# Mutating a nanobody against a DUF3303 protein

The target was a DUF3303 domain-containing protein from unclassified Caldilineaceae: MMLYKLIITFDARDGEAGAGQRFFAQNIAPLVQGHGRVYVGEIWWTMWGEIPQFLGGIIAEGSADALRELVRTDRWQKLWEEFKSLVDNLSLRLVQEEV

The starting nanobody was: QVQLQESGGGLVQPGGSLRLSCAASGLSISDNSISWYRQAPGKERELVATTSTITTTPQYADSVKGRFTISRDNAKNTVSLQMNSLKPEDTAVYYCNLILLRGRRLLNYWGQGTQVTVSS

The predicted pose of the binder on its target:
Amino acid sequence: MMLYKLIITFDARDGEAGAGQRFFAQNIAPLVQGHGRVYVGEIWWTMWGEIPQFLGGIIAEGSADALRELVRTDRWQKLWEEFKSLVDNLSLRLVQEEV
Amino acid sequence: QVQLQESGGGLVQPGGSLRLSCAASGLSISDNSISWYRQAPGKERELVATTSTITTTPQYADSVKGRFTISRDNAKNTVSLQMNSLKPEDTAVYYCNLILLRGRRLLNYWGQGTQVTVSS
């Protein structure tokens, strides 16, 4: 079975620790949860090493279509622009794994 | 323990109104967003409305904009969904939901749901 993931990464800005994580939980996760056939996956925090400080996954099973549909929504695009204003090095990539 | 309890569902004729309420216990809603979802039989769950405490105004699904209003009462620790001009398509179980980070853990709380039926 193929898993597809949108991987979200970012770093906190000076003086704004926690803003990105709260934004993810309060805005991104609810939107993901209401979009069929996708779900919030693992969340990782860098303990040592370089960037990124936060890594979160949004998962689809069998096909990436639902993930592509999600990121095309007006709501996602508006949230993504706001997210950019809260954190540094915000990045999104689509990856796959055979399981 | 954190609990969410929905109330206010029922049977109503098309064009009618209902007010749903979500009471939270075990944590304060003042720093958290609460969302309403609905699910009709045989359909996927959809996000109906969400509040925000820090970054955005309340958001609504296109199908309910102008008819539904989400509001919060921090003193009573409740979130309400005012539903006007109801249509048969609004028939569903309505759930309130809270997602939050506690430290490094994502927590996801659901109410049990309240049935809304719009039928003549």

The site centred on a helical stretch of the target, where polar Gln26, Asn27 and Gln33 lay among nonpolar Ala29, Pro30 and Leu31. The binder's CDR1 and CDR2 loops met Gln26, its framework and CDR3 met Gln33, and CDR3 also reached a target strand bearing Ile43 and Trp45. Numbering is sequential along each chain and follows no antibody scheme.

Every structure and outcome here was computed, and none was measured in a laboratory. Each trial mutated the incumbent, the best design up to that point, and was compared with it.

## Trial 1: Glycine in place of Ser33

After glycine replaced Ser33 in CDR1, predicted affinity was about the same. Serine had rested against target Gln26, whereas glycine made no steady contact. That packing apparently contributed little here, and the starting design remained the incumbent.

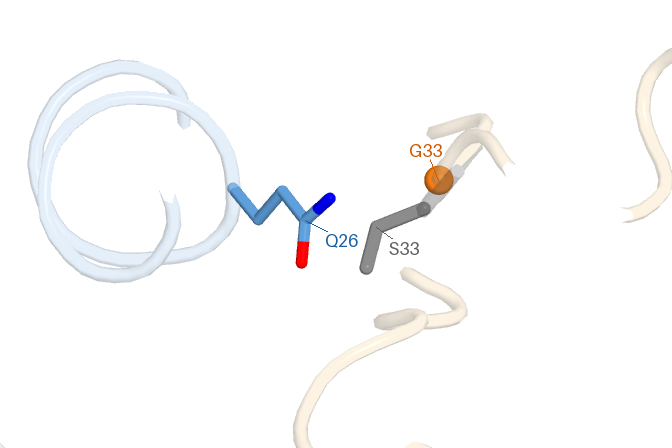
Glycine in place of Ser33 near target Gln26, with the old side chain gray, the new residue orange and the target blue. In every panel, a dashed line is a polar contact in that particular model; the text follows the consensus of the predictions, so the two can differ.

## Trial 2: Isoleucine in place of Arg104, glutamate in place of Leu107

Once both CDR3 mutations were made, the modelled interaction was strengthened, and both were carried forward. Arginine had lain against target Trp45, while isoleucine also reached Ile43, plausibly suiting this hydrophobic patch better. Position 107 had no steady contact before or after. CDR2 gained hydrogen bonds to target Gln26 and packing with Phe23, although binder Arg45 lost a hydrogen bond. This trial could not divide the credit between the mutations.

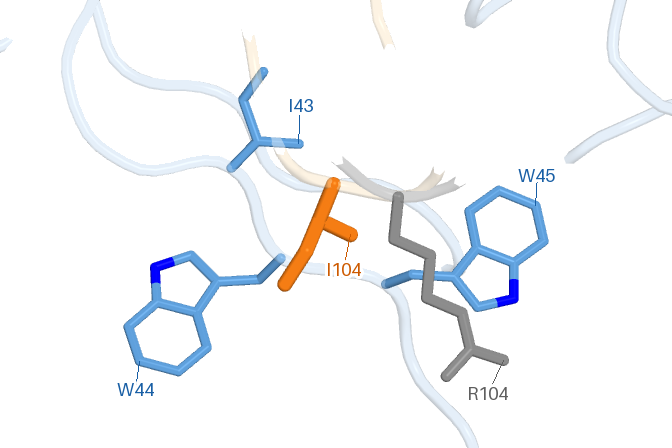
Isoleucine in place of Arg104, beside target Ile43, Trp44 and Trp45.

## Trial 3: Glycine in place of Asp31, isoleucine in place of Ser35

With these CDR1 mutations in the sequence, expected affinity was far lower. Both positions actually engaged more: Gly31 hydrogen-bonded through its backbone to target Gln26, and Ile35 settled against target Pro30. However, binder Ser52 and Thr53 lost bonds to Gln26, and binder Leu47 left target Leu31. The local gains may have disturbed the wider fit.

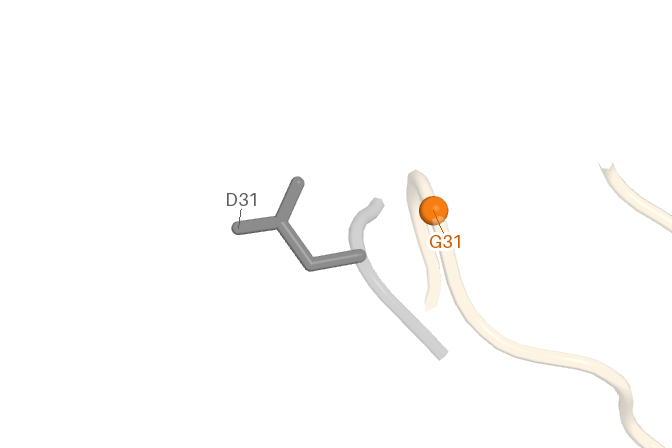
Glycine in place of Asp31, with no target residue near enough to draw.

## Trial 4: Serine in place of Thr53

This CDR2 mutation was predicted to render the binder more potent, and it joined the incumbent. Serine kept threonine's backbone and side-chain hydrogen bonds to target Gln26. Its neighbours Ile54 and Thr55 gained contact with target Ala19 and Phe23, respectively, while binder Tyr60 lost a bond to target Arg75. Shedding a methyl group while keeping the hydroxyl may have let the loop settle closer.

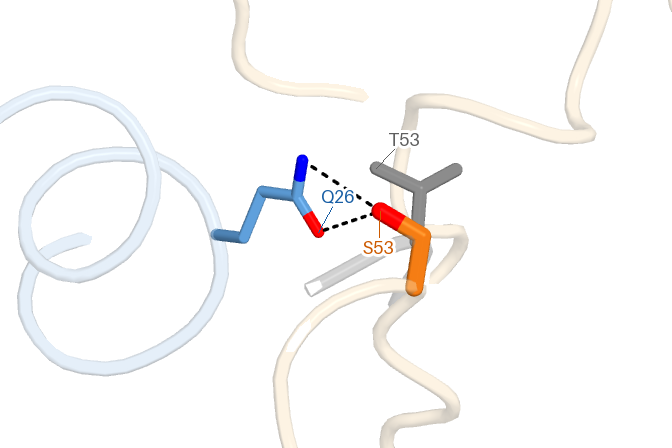
Serine in place of Thr53, beside target Gln26.

## Trial 5: Serine in place of Asn32, glycine in place of Ser52

After these mutations, computed affinity was far lower. Position 32 lost its faint contact with target Gln26. Gly52, having no hydroxyl, gave up serine's hydrogen bonds to target Gln26 and Asn27, and the backbone bond from binder Ser53 vanished too. Damage to this polar network was a likely cause, though either mutation could have contributed.

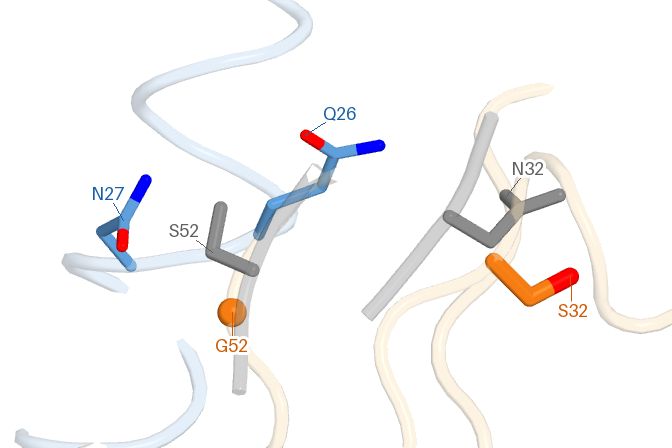
Glycine in place of Ser52 and serine in place of Asn32, with target Gln26 and Asn27.

## Trial 6: Isoleucine in place of Thr56

Once this CDR2 mutation was made, the predicted interaction was roughly preserved, and the incumbent stayed. Threonine had only grazed target Glu82, and isoleucine found no steady partner, so there seemed little to lose or gain.

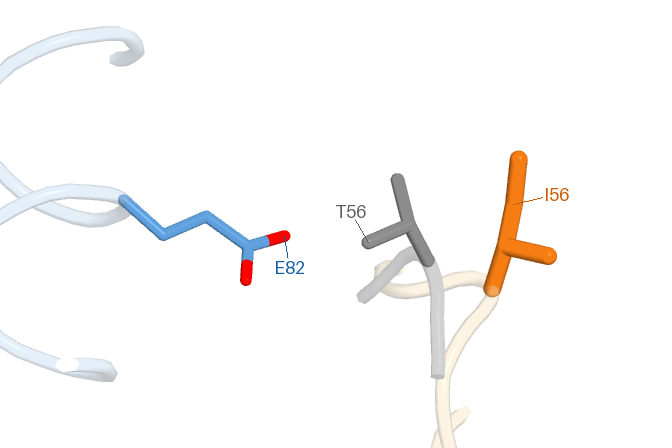
Isoleucine in place of Thr56, near target Glu82.

## Trial 7: Tryptophan in place of Asn32, isoleucine in place of Leu106

With both mutations present, modelled affinity fell sharply. Trp32 brushed target Gln26 as asparagine had, and Ile106 kept leucine's contacts with target Val40 and Ile43. Binder Thr55 lost its packing against target Glu82, but the contacts hardly explained so large a drop.

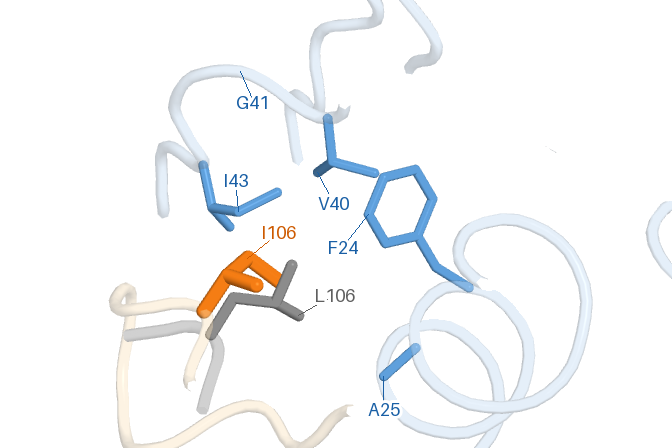
Isoleucine in place of Leu106, among target Phe24, Ala25, Val40, Gly41 and Ile43.

## Trial 8: Threonine in place of Ser52, tyrosine in place of Ile54

These CDR2 mutations were expected to make the binder less potent. Thr52 touched target Gln26 without serine's hydrogen bonds. Ile54 had nestled among target Ala19, Arg22, Phe23, Gln26 and Leu86, whereas tyrosine kept only Gln26 and added a hydrogen bond to Asn27. Binder Thr55 also lost packing. The new bond apparently could not repay the combined losses.

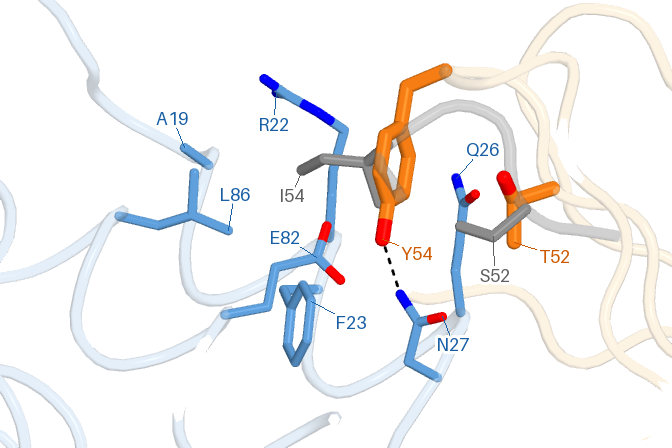
Tyrosine in place of Ile54 and threonine in place of Ser52, with target residues including Ala19, Phe23, Gln26 and Asn27.

## Trial 9: Serine in place of Thr50, valine in place of Ile104

After both side chains were trimmed, predicted affinity was about the same, and neither mutation was kept. Position 50 still skimmed target Gln26 and Pro30. Val104 retained target Ile43 and Trp44 and added Trp45, suggesting that either branched hydrophobic residue could serve this patch.

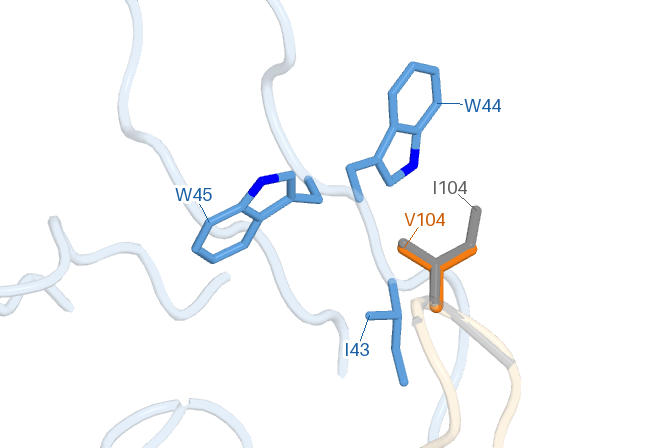
Valine in place of Ile104, beside target Ile43, Trp44 and Trp45.

## Trial 10: Leucine in place of Ser53

Once leucine was introduced, the computed interaction was undermined. Serine's hydrogen bonds to target Gln26 gave way to a glancing contact. Binder Ser52 also lost its bond to Gln26, and binder Ile54 left target Ala19. With serine ahead of both threonine and leucine, this position seemed to favor a small residue bearing a hydroxyl.

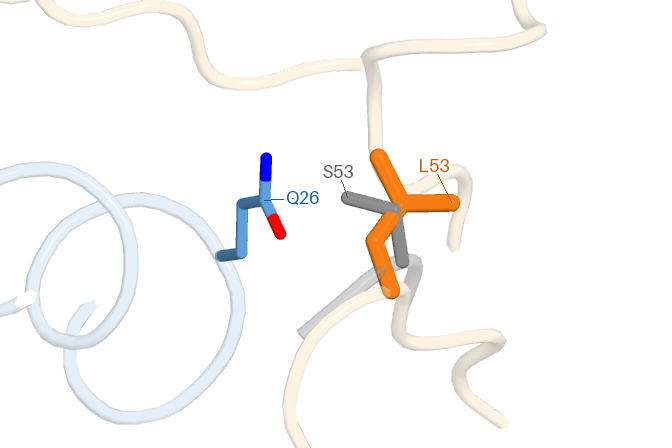
Leucine in place of Ser53, beside target Gln26.

## Trial 11: Tyrosine in place of Ser33

With tyrosine in the sequence, expected affinity was far lower. Serine had sat against target Gln26 and hydrogen-bonded to its backbone. The variant could not be placed reliably on the target, so its contacts were unknown. One plausible reading was that an aromatic ring had no room so near the helix.

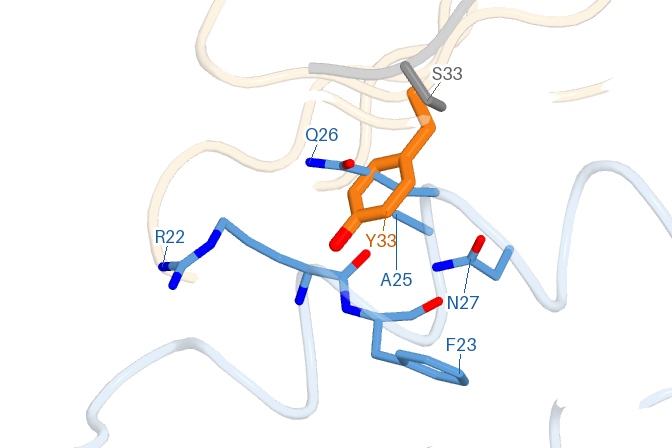
Tyrosine in place of Ser33, overlaid on the incumbent's pose, with target Arg22, Phe23, Ala25, Gln26 and Asn27.

## Trial 12: Valine in place of Ile99, leucine in place of Asn108

These CDR3 mutations were predicted to leave the binder far less potent. Val99 kept target Ala29 and Pro30 and added Ala25. Leu108 leaned on target Gln33 but could not reproduce asparagine's hydrogen bond. Elsewhere, binder Ser52 lost its bond to target Asn27, and binder Ile104 left target Ile43. Depriving Gln33 of a polar partner may have been costly, but neither mutation was tested alone.

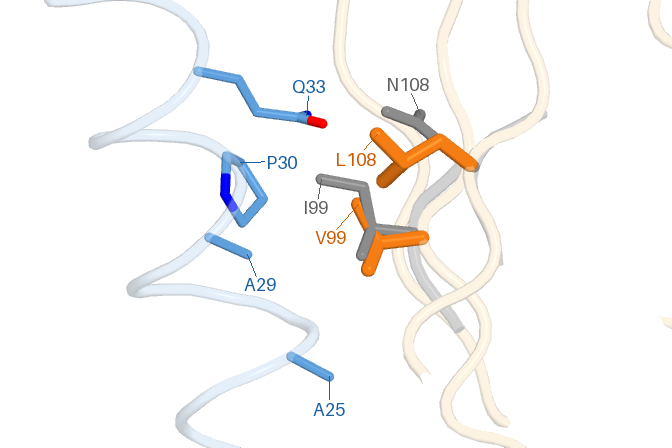
Valine in place of Ile99 and leucine in place of Asn108, with target Ala25, Ala29, Pro30 and Gln33.

## Trial 13: Arginine in place of Ile104

After the original arginine returned, modelled affinity was lower. Contact with target Ile43 and Trp44 was exchanged for Trp45 alone, and binder Tyr37 lost its packing against target Pro30. This reversal isolated position 104 and supported the inference that the strand preferred a compact hydrophobic side chain to a long, charged one.

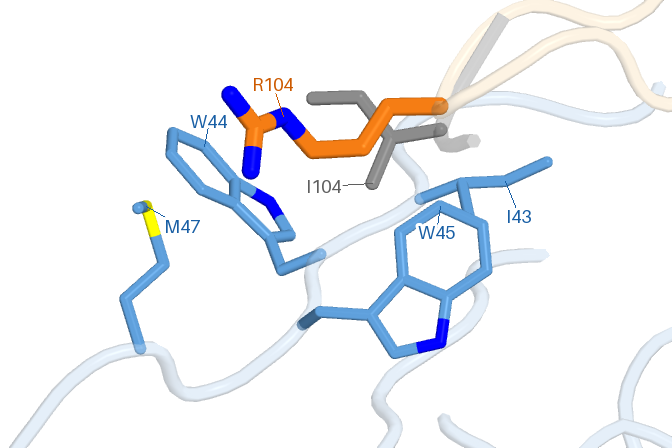
Arginine in place of Ile104, beside target Ile43, Trp44, Trp45 and Met47.

## Trial 14: Leucine in place of Ser52, glutamine in place of Asn97

Once these mutations were made, the predicted interaction was severely weakened, and no trustworthy arrangement of the complex emerged. Ser52 had hydrogen-bonded to target Gln26 and Asn27, and Asn97 to target Gln33. Leucine lacks a hydroxyl and glutamine holds its amide farther out, so either polar anchor might have been disrupted.

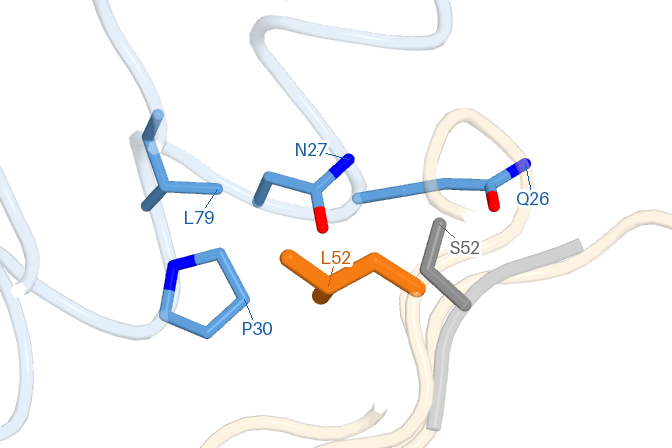
Leucine in place of Ser52, overlaid on the incumbent's pose, with target Gln26, Asn27, Pro30 and Leu79.

## Trial 15: Serine in place of Asn32

With this mutation alone in the sequence, computed affinity was lower. Both residues merely grazed target Gln26, and binder Thr50 and Leu106 even gained packing, so the contacts did not explain the decline. Asparagine might have helped shape CDR1. The steeper fall in trial 5 suggested that losing Ser52 had done additional harm.

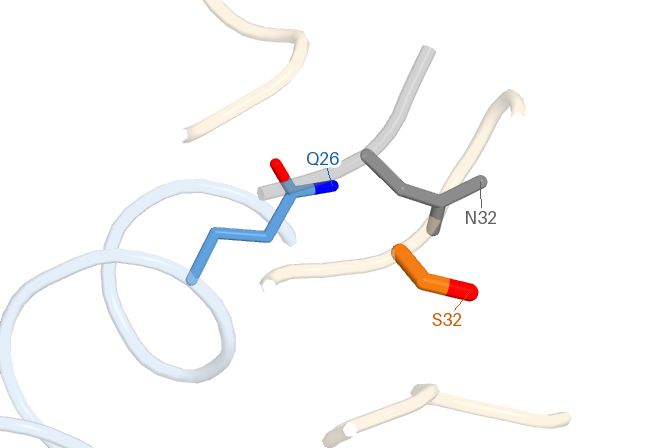
Serine in place of Asn32, near target Gln26.

## Trial 16: Glycine in place of Ser33

This mutation was predicted to render the binder more potent, and it was kept. Glycine hydrogen-bonded to target Gln26 through its own backbone, while binder Leu101 gained contact with target Ile43 and Phe54. The same mutation had made little difference in trial 1, so its value evidently depended on the mutations adopted since, perhaps through a shift in how the loops sat.

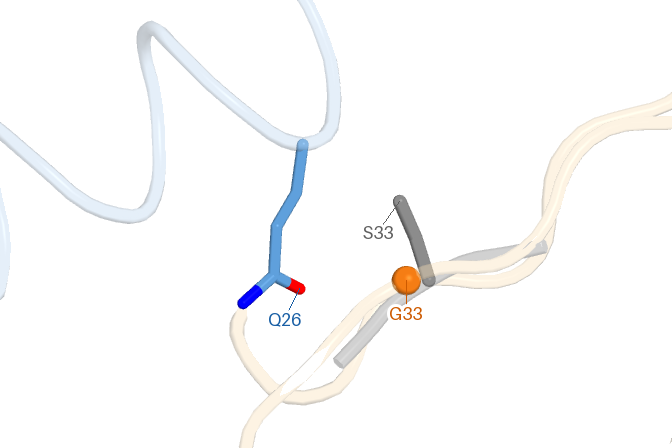
Glycine in place of Ser33, beside target Gln26.

## The resulting design

The best design overall was: QVQLQESGGGLVQPGGSLRLSCAASGLSISDNGISWYRQAPGKERELVATTSSITTTPQYADSVKGRFTISRDNAKNTVSLQMNSLKPEDTAVYYCNLILLRGIRLENYWGQGTQVTVSS

It carried glycine in place of Ser33, serine in place of Thr53, isoleucine in place of Arg104 and glutamate in place of Leu107. Its predicted binding was far better than that of the starting nanobody, and its interface was modelled with confidence.

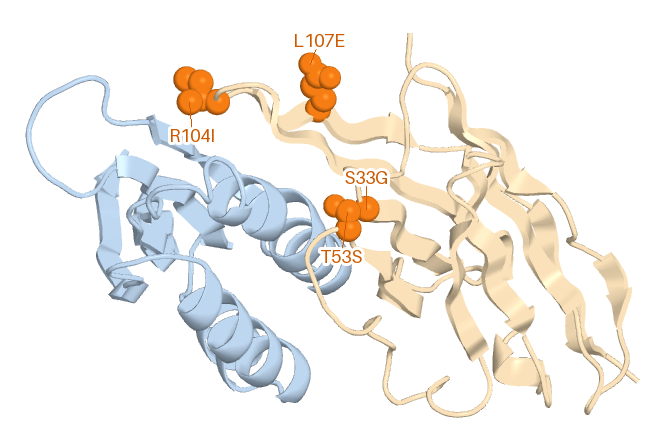
The whole final complex, with the target pale blue, the binder pale orange and the mutated side chains as orange spheres.

## What this target wants from a binder

The predictions favored small residues around target Gln26 and Asn27: glycine at binder position 33, given the other mutations, and hydrogen-bonding serines at 52 and 53. Target Gln33 formed a second polar anchor, held by binder Tyr37, Asn97 and Asn108, although those asparagines were only changed alongside other residues.

Around these anchors, the favored designs used aliphatic side chains. Binder Ile54 covered target Ala19 and Phe23, binder Ile99 covered Ala29 and Pro30, and binder Leu101, Ile104 and Leu106 gathered around target Ile43. Position 104 offered the clearest evidence, while Glu107 had no demonstrated role.

The predictions argued against tyrosine at 33, leucine at 53 and arginine at 104, and for keeping Asn32 despite its slight contact. Every variant that replaced Ser52 also fared worse, and added packing never made up for mutations that broke CDR2's hydrogen bonds to target Gln26 or Asn27.